Shaping a nanobody to fit a PadR family regulator

A surface that mixes exposed tyrosines and methionine with arginines and lysine poses two chemical problems at once. A binder has to cover the nonpolar side chains closely, and it has to compensate the charged groups for any water it strips from them. The target here, a PadR family transcriptional regulator from Thermoprotei, presents such a surface, built largely from helices. All structures and effects on binding described below come from computation, not from measurement.

The target sequence is: MSRAYRRLVRKLTVEVLWLYVAKVIADSGPMRAYDIRKAIEARFGFRPRAMTVYTVVYRMVREGLLQPVRVGDSTVYSLTELGRRELEAALEYLKRVVLGLSSGSGGPSP

The starting nanobody (VHH) sequence is: QVKLQESGGGLVQPGGSLRLSCASSVPTSSLLPMGWYRQAPGKQRELVAGIFADGTKHYADSVKGRFTISRDDAKNTVFLQMNSLTTEDTAVYYCNAMREERDDFVEYWGQGTQVTVSS

Modelled complex:
């Protein structure tokens, strides 16, 4: 794989990790940060570092995309209404990017 | 440039304790997480413990209940209290910090300090 291709993969996985965090929670319901990391690896085939996942979760809580919920001695994270809307908007944006890049030379962008 | 300086490593008997320190050249309040990783010979580096500015803590399952991470922002220092040590805790321990820059994370690493648990 070229260096450019490897950069693309990193930019679309680890560097936008919040998308994958939001997606696994949206599909599976509230989960612990440890379980989020496992779910990302199982579903998407890449292994983010644990502290990177925890830092992304921390930021998403501060930004209002996730909310922590105490369950016994554990904390689980659920997707907020804002988090769901932001995930949907991001997926729609990525669809437009893929369509635009997949078009021939005569295909207009929005 | 964030510089991280570890100290407190050494040789200890099984069942013993050590306290690691990591001093930061910048205010620790400006760092999102700080934490400790370790790497044993022939193994991959693994997260041991992390602490955020709000006091939120994370531990690897293998050390939970035995190790305690803490921070003292007045001293710009993060500590790892390591109790009930076993030979499996023998590793180089690295301090790590992340700082938010340009909407992303930049990681900083210390030089490492050796912890050896042996009879």
């Amino acid at each position: 794989m070229s260096r450019a291709y490897r950069r693309l993969v990193r930019k679309l996985t680890v560097e936008v990790l919040w998308l994958y965090v939001a997606k696994v929670i949206a599909d599976s319901g509230p989960m612990r940060a440890y379980d989020i990391r496992k779910a990302i690896e199982a579903r998407f085939g890449f292994r983010p570092r644990a502290m990177t996942v925890y830092t992304v979760v921390y930021r998403m809580v501060r930004e209002g995309l996730l909310q922590p919920v105490r369950v016994g001695d554990s904390t689980v994270y659920s997707l907020t209404e804002l988090g769901r809307r932001e995930l949907e908007a991001a997926l729609e944006y990525l669809k437009r990017v893929v369509l635009g890049l997949s078009s021939g030379s005569g295909g207009p962008s929005p | 440039q964030v510089k991280l300086q570890e100290s407190g490593g050494g040789l200890v008997q099984p069942g013993g304790s050590l306290r690691l320190s990591c001093a930061s050249s910048v205010p620790t309040s400006s760092l999102l997480p700080m934490g400790w990783y370790r790497q044993a010979p022939g193994k991959q580096r693994e997260l041991v413990a992390g602490i955020f500015a709000d006091g939120t803590k994370h531990y690897a399952d293998s050390v939970k209940g035995r190790f305690t991470i803490s921070r003292d922002d007045a001293k710009n220092t993060v500590f790892l209290q390591m109790n009930s040590l076993t030979t499996e805790d023998t590793a180089v321990y690295y301090c790590n910090a992340m700082r938010e820059e340009r909407d992303d994370f930049v990681e900083y690493w210390g030089q490492g300090t050796q912890v050896t648990v042996s009879s």

Residues are numbered sequentially along each chain, without an antibody numbering scheme. Every substitution is in the nanobody, within its binding loops CDR1, CDR2 and CDR3. Each mutant is built on and compared with the template, the best design so far. The starting nanobody has no reliably predicted position on the target, so its contacts cannot be assigned.

The first mutant, F52Y+D103E+D104N, adds a hydroxyl to a CDR2 ring, lengthens one CDR3 acid and neutralizes its neighbor. Predicted affinity decreases. The nanobody's position stays uncertain, leaving no contacts to explain the loss.

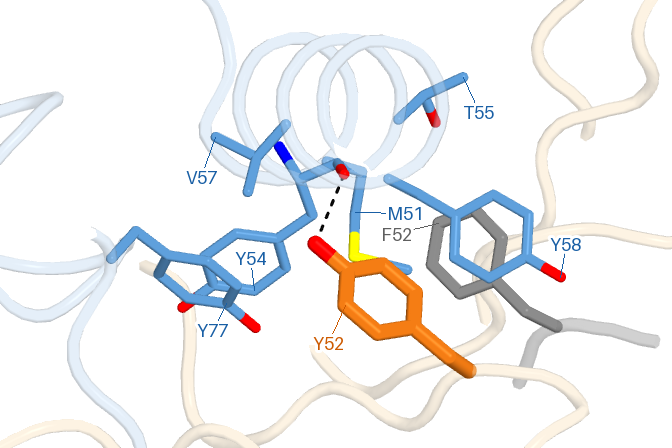
F52Y is shown near target M51, Y54, T55, V57, Y58 and Y77, with the old side chain gray, the new one orange and target residues blue. Only one of the repeated predictions is pictured each time, with dashes for its possible hydrogen bonds; the text follows the consensus of the predictions, so the two can differ.

H58F+E107D exchanges a polar CDR2 ring for a nonpolar one and shortens an acid in CDR3. The predicted effect is negative. Again no dependable complex emerges, and the starting sequence remains the template.

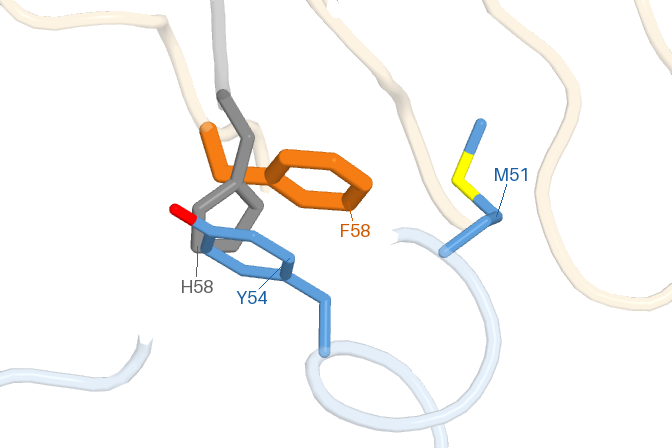
H58F is shown with target M51 and Y54.

L32E+P33L+D54Y puts a charge into CDR1, replaces the proline beside it and trades a CDR2 acid for an aromatic ring. This mutant is expected to be a weaker binder. With neither design placed reliably, the cause is unknown.

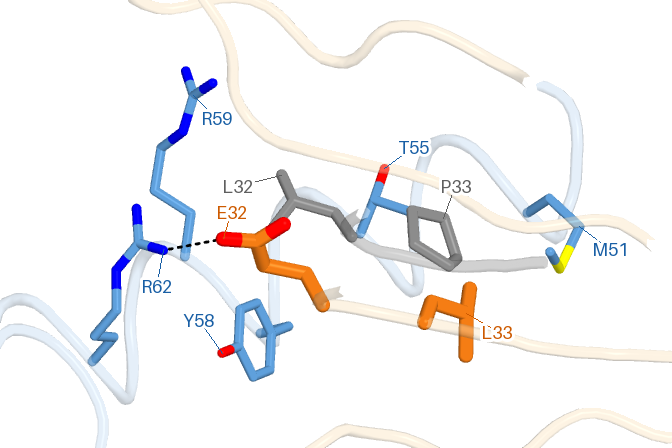
L32E and P33L appear with target M51, T55, Y58, R59 and R62.

L32P+H58D introduces a backbone-restricting proline in CDR1 and a short acid in CDR2. Predicted affinity increases, and the nanobody now takes up a well-defined position. Its P32 rests against target Y58. Its D58 forms a salt bridge with target R32, hydrogen bonds to target Y54 and the backbone of target Y34, and lies against both tyrosines. A carboxylate with such well-matched partners is a plausible anchor, although the proline may share the credit. This mutant becomes the template.

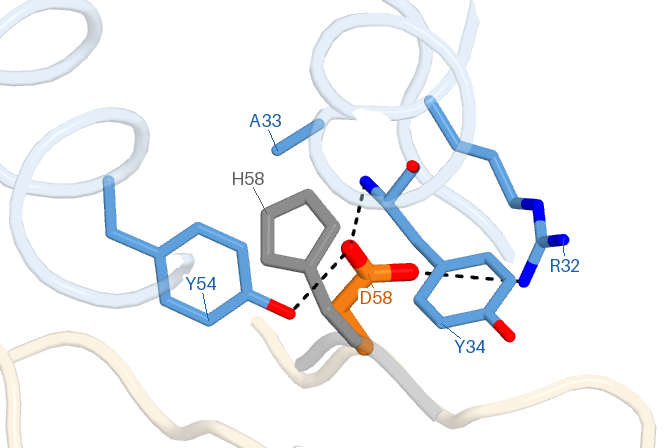
H58D is shown with target R32, A33, Y34 and Y54.

D58R reverses the charge of the residue that engages target R32, Y34 and Y54. Predicted affinity falls, and the binding geometry becomes uncertain. Arginine probably repels target R32, and its side chain cannot accept hydrogen bonds as aspartate does. As a lone substitution, it shows directly that position 58 matters to the prediction.

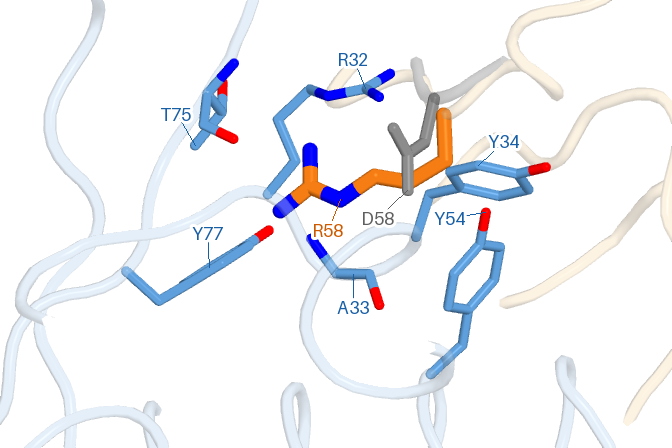
D58R appears with target R32, A33, Y34, Y54, T75 and Y77.

D58L+F105E makes that same aspartate nonpolar and puts an acid in place of a CDR3 ring that lies against target T55, Y58 and R59. The predicted effect is strongly negative, with no trustworthy complex. Leucine is close to aspartate in shape but lacks its polar bonds, while glutamate lacks the broad face of phenylalanine. Either loss could contribute.

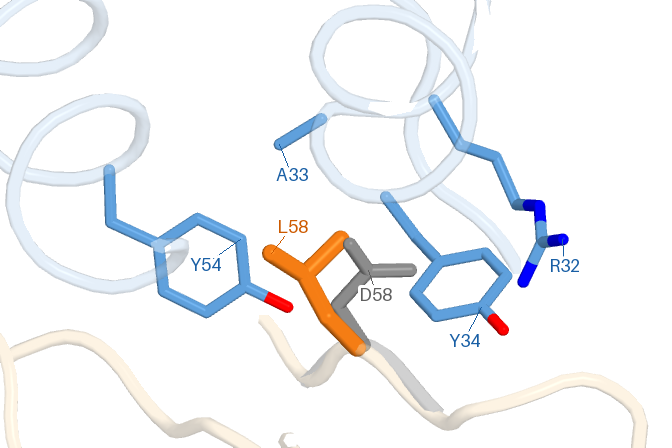
D58L is shown with target R32, A33, Y34 and Y54.

F52L+D58M+E107M alters the ring that touches target Y54 and Y58, the aspartate paired with target R32, and a glutamate paired with target R49. A much weaker binder is expected. New contacts cannot be assigned, but giving up both acids plausibly spoils the match to this basic surface, and leucine may cover the tyrosines less well.

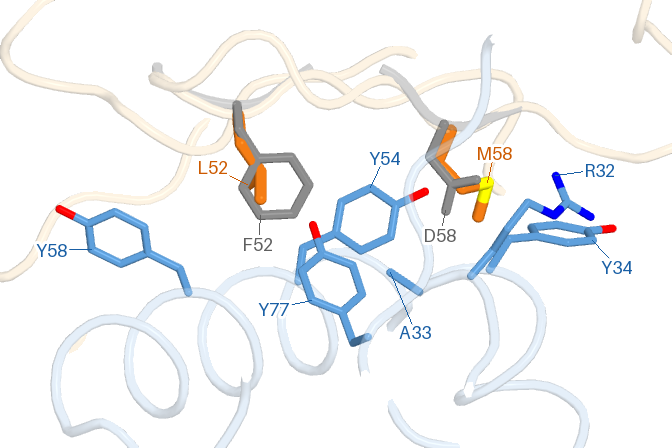
D58M and F52L appear with target R32, A33, Y34, Y54, Y58 and Y77.

In G35K+F105L+E107Y, a CDR1 glycine that only grazes target M51 becomes lysine. The ring against target T55, Y58 and R59 becomes leucine, and the acid paired with target R49 becomes tyrosine. Predicted affinity decreases sharply, and the placement is no longer reliable. Adding a positive charge while removing a negative one probably suits this site poorly, though altered packing could matter as much.

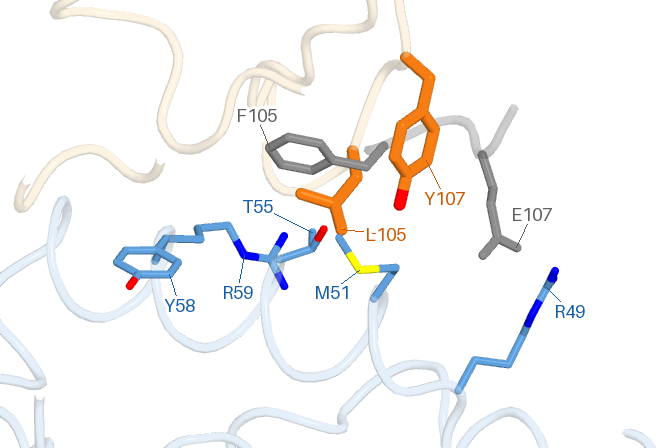
F105L and E107Y are shown with target R49, M51, T55, Y58 and R59.

M34F+G35Y places aromatic rings at two CDR1 positions that make only glancing contact with target M51. The predicted effect is large and negative, and no clear binding mode remains. Light contact need not mean spare room. In nanobodies, this methionine usually points into the core and the next position lies among neighboring strands, so the rings may crowd the fold or the interface.

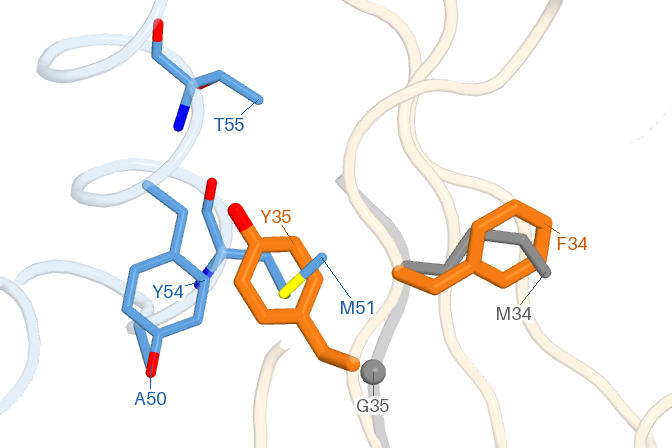
G35Y and M34F appear with target A50, M51, Y54 and T55.

P32I replaces the proline resting on target Y58 with a branched hydrocarbon side chain. Predicted affinity is essentially unchanged. Isoleucine touches the same tyrosine, while nanobody P33 gains contact with target Y54 and nanobody D61 loses its salt bridge to target K38. Proline's ring therefore seems dispensable when another aliphatic group takes its place. The template keeps P32.

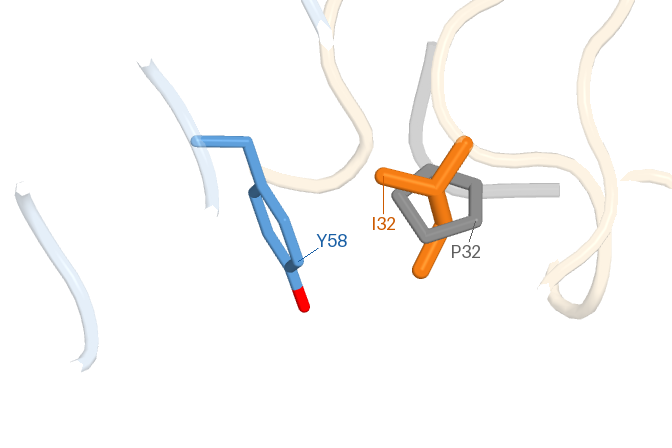
P32I is shown with target Y58.

P32Y+M98F+D103E enlarges three residues: the proline on target Y58, a CDR3 methionine against target M51 and T55, and an aspartate whose backbone hydrogen bonds to target R59. This mutant is expected to be a far weaker binder, and its contacts cannot be read with confidence. Glutamate could in principle keep a backbone bond, so the bulky rings are the likelier cause, though neither is tested alone.

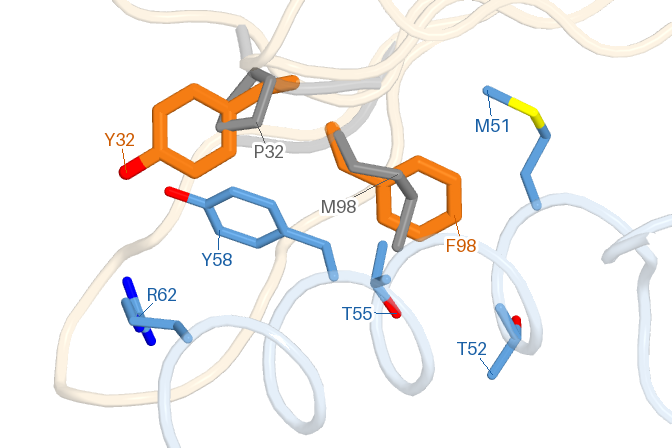
M98F and P32Y appear with target M51, T52, T55, Y58 and R62.

F52L+M98K+E107D removes the ring beside target Y54 and Y58, puts a charge where methionine meets target M51 and T55, and shortens the acid that reaches target R49. Predicted affinity decreases, leaving the complex poorly defined. Burying lysine against a nonpolar patch would be costly, but lost aromatic contact or reduced reach could also be responsible.

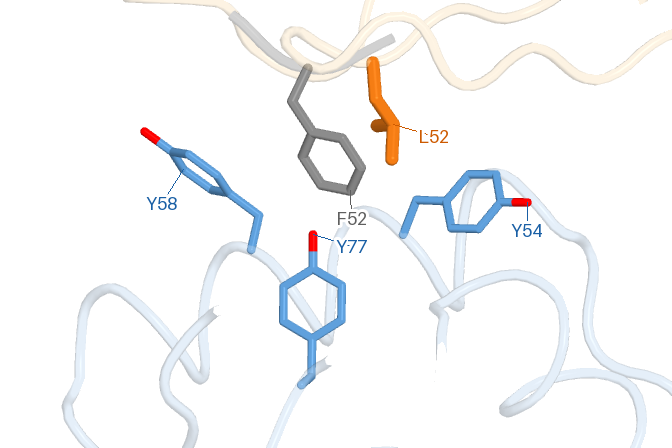
F52L is shown with target Y54, Y58 and Y77.

D58M+N96A replaces the aspartate bonded to target R32, Y34 and Y54, and trims a CDR3 asparagine that just brushes target M51. The predicted effect is negative, and the nanobody has no settled position. The result fits the other replacements of D58, since methionine cannot reproduce a carboxylate's interactions. The alanine's part is unresolved.

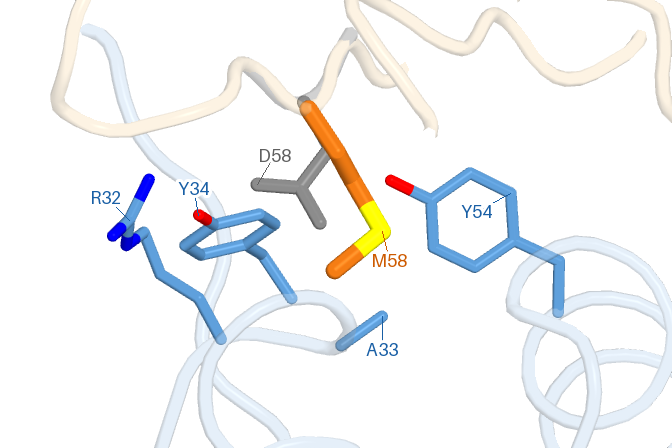
D58M appears with target R32, A33, Y34 and Y54.

F52K+Y59E turns two CDR2 aromatics into charged residues. The first lies against target Y54 and Y58, and the second hydrogen bonds through its backbone to target R32. Predicted affinity drops steeply, with no reliable arrangement to inspect. Lysine is probably a poor substitute for a flat ring among tyrosines, and the glutamate may also disturb the region around nanobody D58.

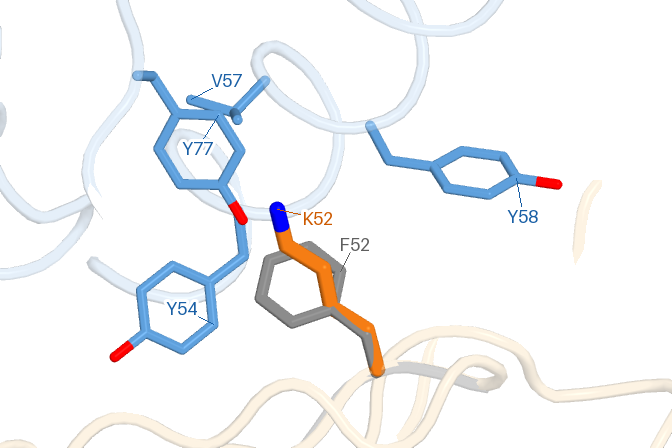
F52K is shown with target Y54, V57, Y58 and Y77.

Y59F+N96L+M98A removes the hydroxyl from the residue whose backbone bonds to target R32. It also makes the asparagine near target M51 nonpolar and shrinks the methionine against target M51 and T55. A stronger binder is expected. F59 keeps the backbone bond, and both L96 and A98 sit against target M51. Nanobody P33, L47 and F105 gain contacts with target Y54, Y34 and V56, respectively. Meanwhile, nanobody Y37 loses its packing and hydrogen bond with target M51, and nanobody E100 loses a salt bridge to target R62. Leucine and alanine may together form a better nonpolar seat for the target methionine, but their effects cannot be separated from each other or from Y59F. All three substitutions enter the template.

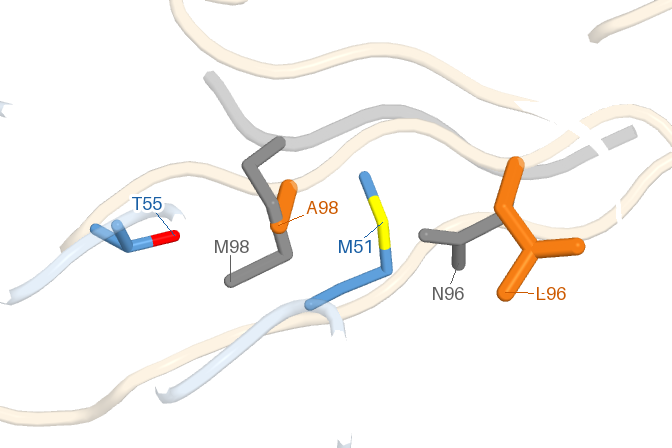
M98A and N96L appear with target M51 and T55.

T56A+D58L shortens a CDR2 threonine touching target T75 and replaces the aspartate that, in this template, lies against target A33, Y34 and Y54 and hydrogen bonds to the latter two. The predicted effect is strongly negative, and the binding mode becomes uncertain. The reworked CDR3 apparently cannot make up for losing those polar bonds, although T56A may add to the cost.

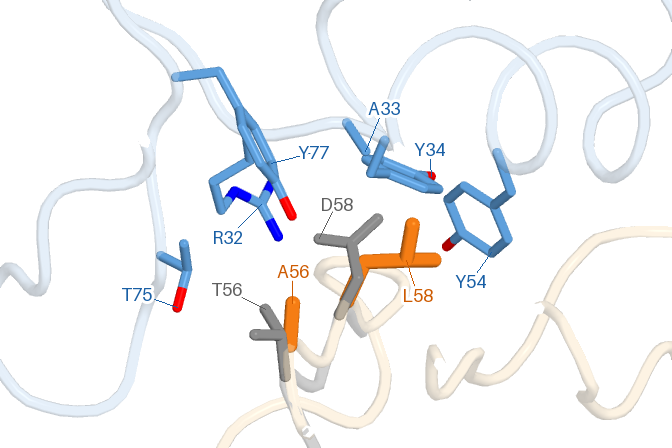
D58L and T56A are shown with target R32, A33, Y34, Y54, T75 and Y77.

P32F puts an aromatic ring in place of the proline on target Y58. Predicted affinity decreases. The phenylalanine finds no consistent partner, and nanobody F52 also loses contact with target Y58. Nanobody F105 gains that tyrosine while leaving target V56, and the salt bridge from nanobody E100 moves from target R59 to R62. In this setting, the larger ring seems to rearrange its neighbors without adding a contact of its own.

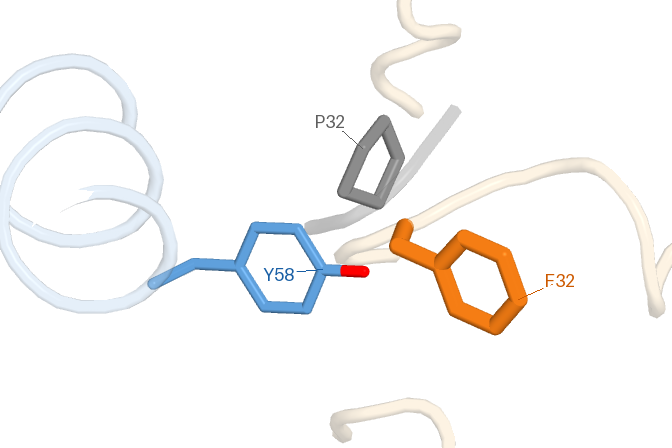
P32F appears with target Y58.

P32F+T56P+F59Y combines the same substitution beside target Y58 with a proline at the contact with target T75 and a restored hydroxyl on the residue bonded to target R32. The predicted effect is about neutral, so the template stays. This time F32 does lie against target Y58, while P56 and Y59 keep their predecessors' contacts. Nanobody E100 gains a salt bridge to target R62, and nanobody F105 again trades target V56 for Y58. The CDR2 changes appear to offset the cost of P32F, so a substitution has to be judged in its context.

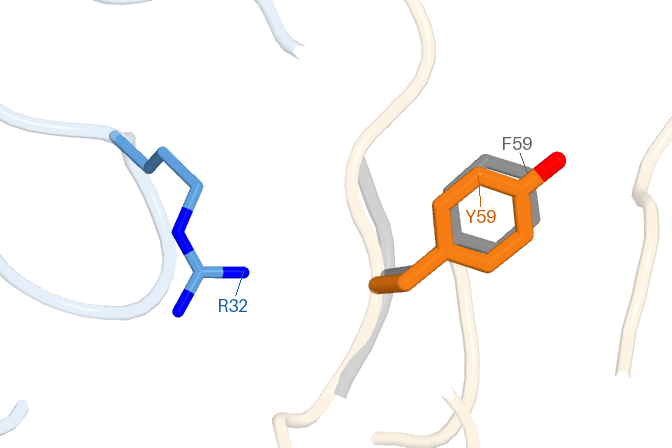
F59Y is shown with target R32.

P33V replaces a CDR1 proline that lies against target M51, Y54 and T55. Predicted affinity increases, and valine is carried forward. It touches the same target residues, while nanobody Y37, K64 and F105 gain contacts with target M51, R32 and V14, respectively, and nanobody E107 loses contact with target M51. Valine is similar to proline in size but restricts the backbone less, which may let the wider interface settle more closely.

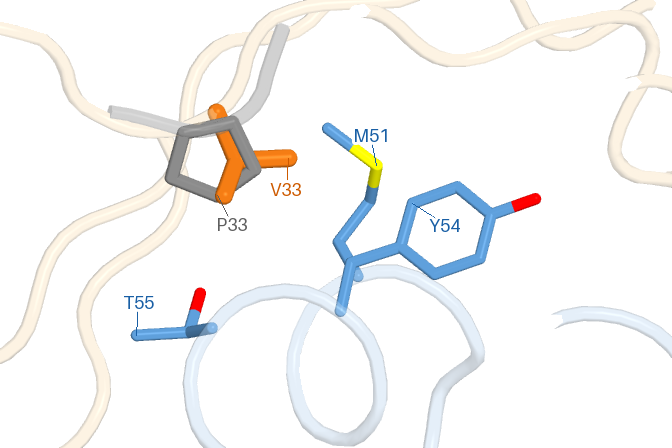
P33V appears with target M51, Y54 and T55.

The best design overall carries L32P+P33V+H58D+Y59F+N96L+M98A. It is expected to be a much stronger binder than the starting nanobody, and its interface is predicted with confidence.

Its sequence is: QVKLQESGGGLVQPGGSLRLSCASSVPTSSLPVMGWYRQAPGKQRELVAGIFADGTKDFADSVKGRFTISRDDAKNTVFLQMNSLTTEDTAVYYCLAAREERDDFVEYWGQGTQVTVSS

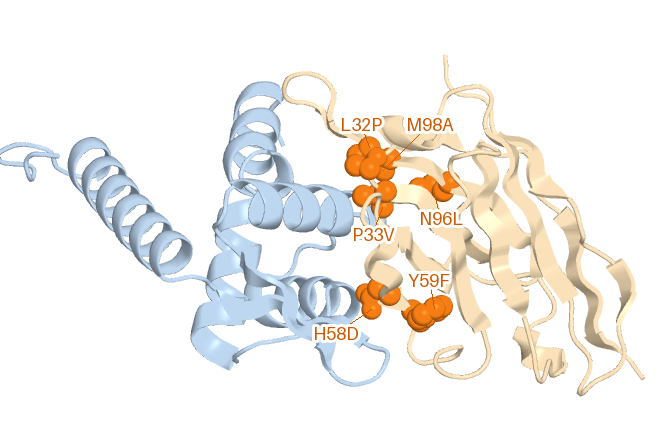
The final complex is shown with the target pale blue, the nanobody pale orange and the side chains that differ from the start as orange spheres.

Against this target, the predictions favor a nonpolar center bordered by acids. The best-supported preference is aspartate at nanobody position 58, where it meets target R32, Y54 and the backbone of Y34. Every mutant that replaces it has lower predicted affinity. Around target M51, the favored nanobody side chains are aliphatic and modest in size: V33, L96 and A98. Proline or isoleucine serves at nanobody position 32, against target Y58.

The predictions also favor keeping nanobody F52 against target Y54 and Y58, nanobody F105 against target V14, T52, T55 and V56, and nanobody E107 paired with target R49, although this evidence comes only from combined substitutions. Nanobody D61 extends the acidic border by pairing with target R32 and K38, while nanobody E100 and D104 pair with target R59 and R10, respectively. The changes to avoid are a positive charge at nanobody position 58 and, less certainly, lysine at 35, 52 or 98 and aromatic bulk at 34, 35 or 98. An aromatic ring at nanobody position 32 brings no predicted gain in any combination tried.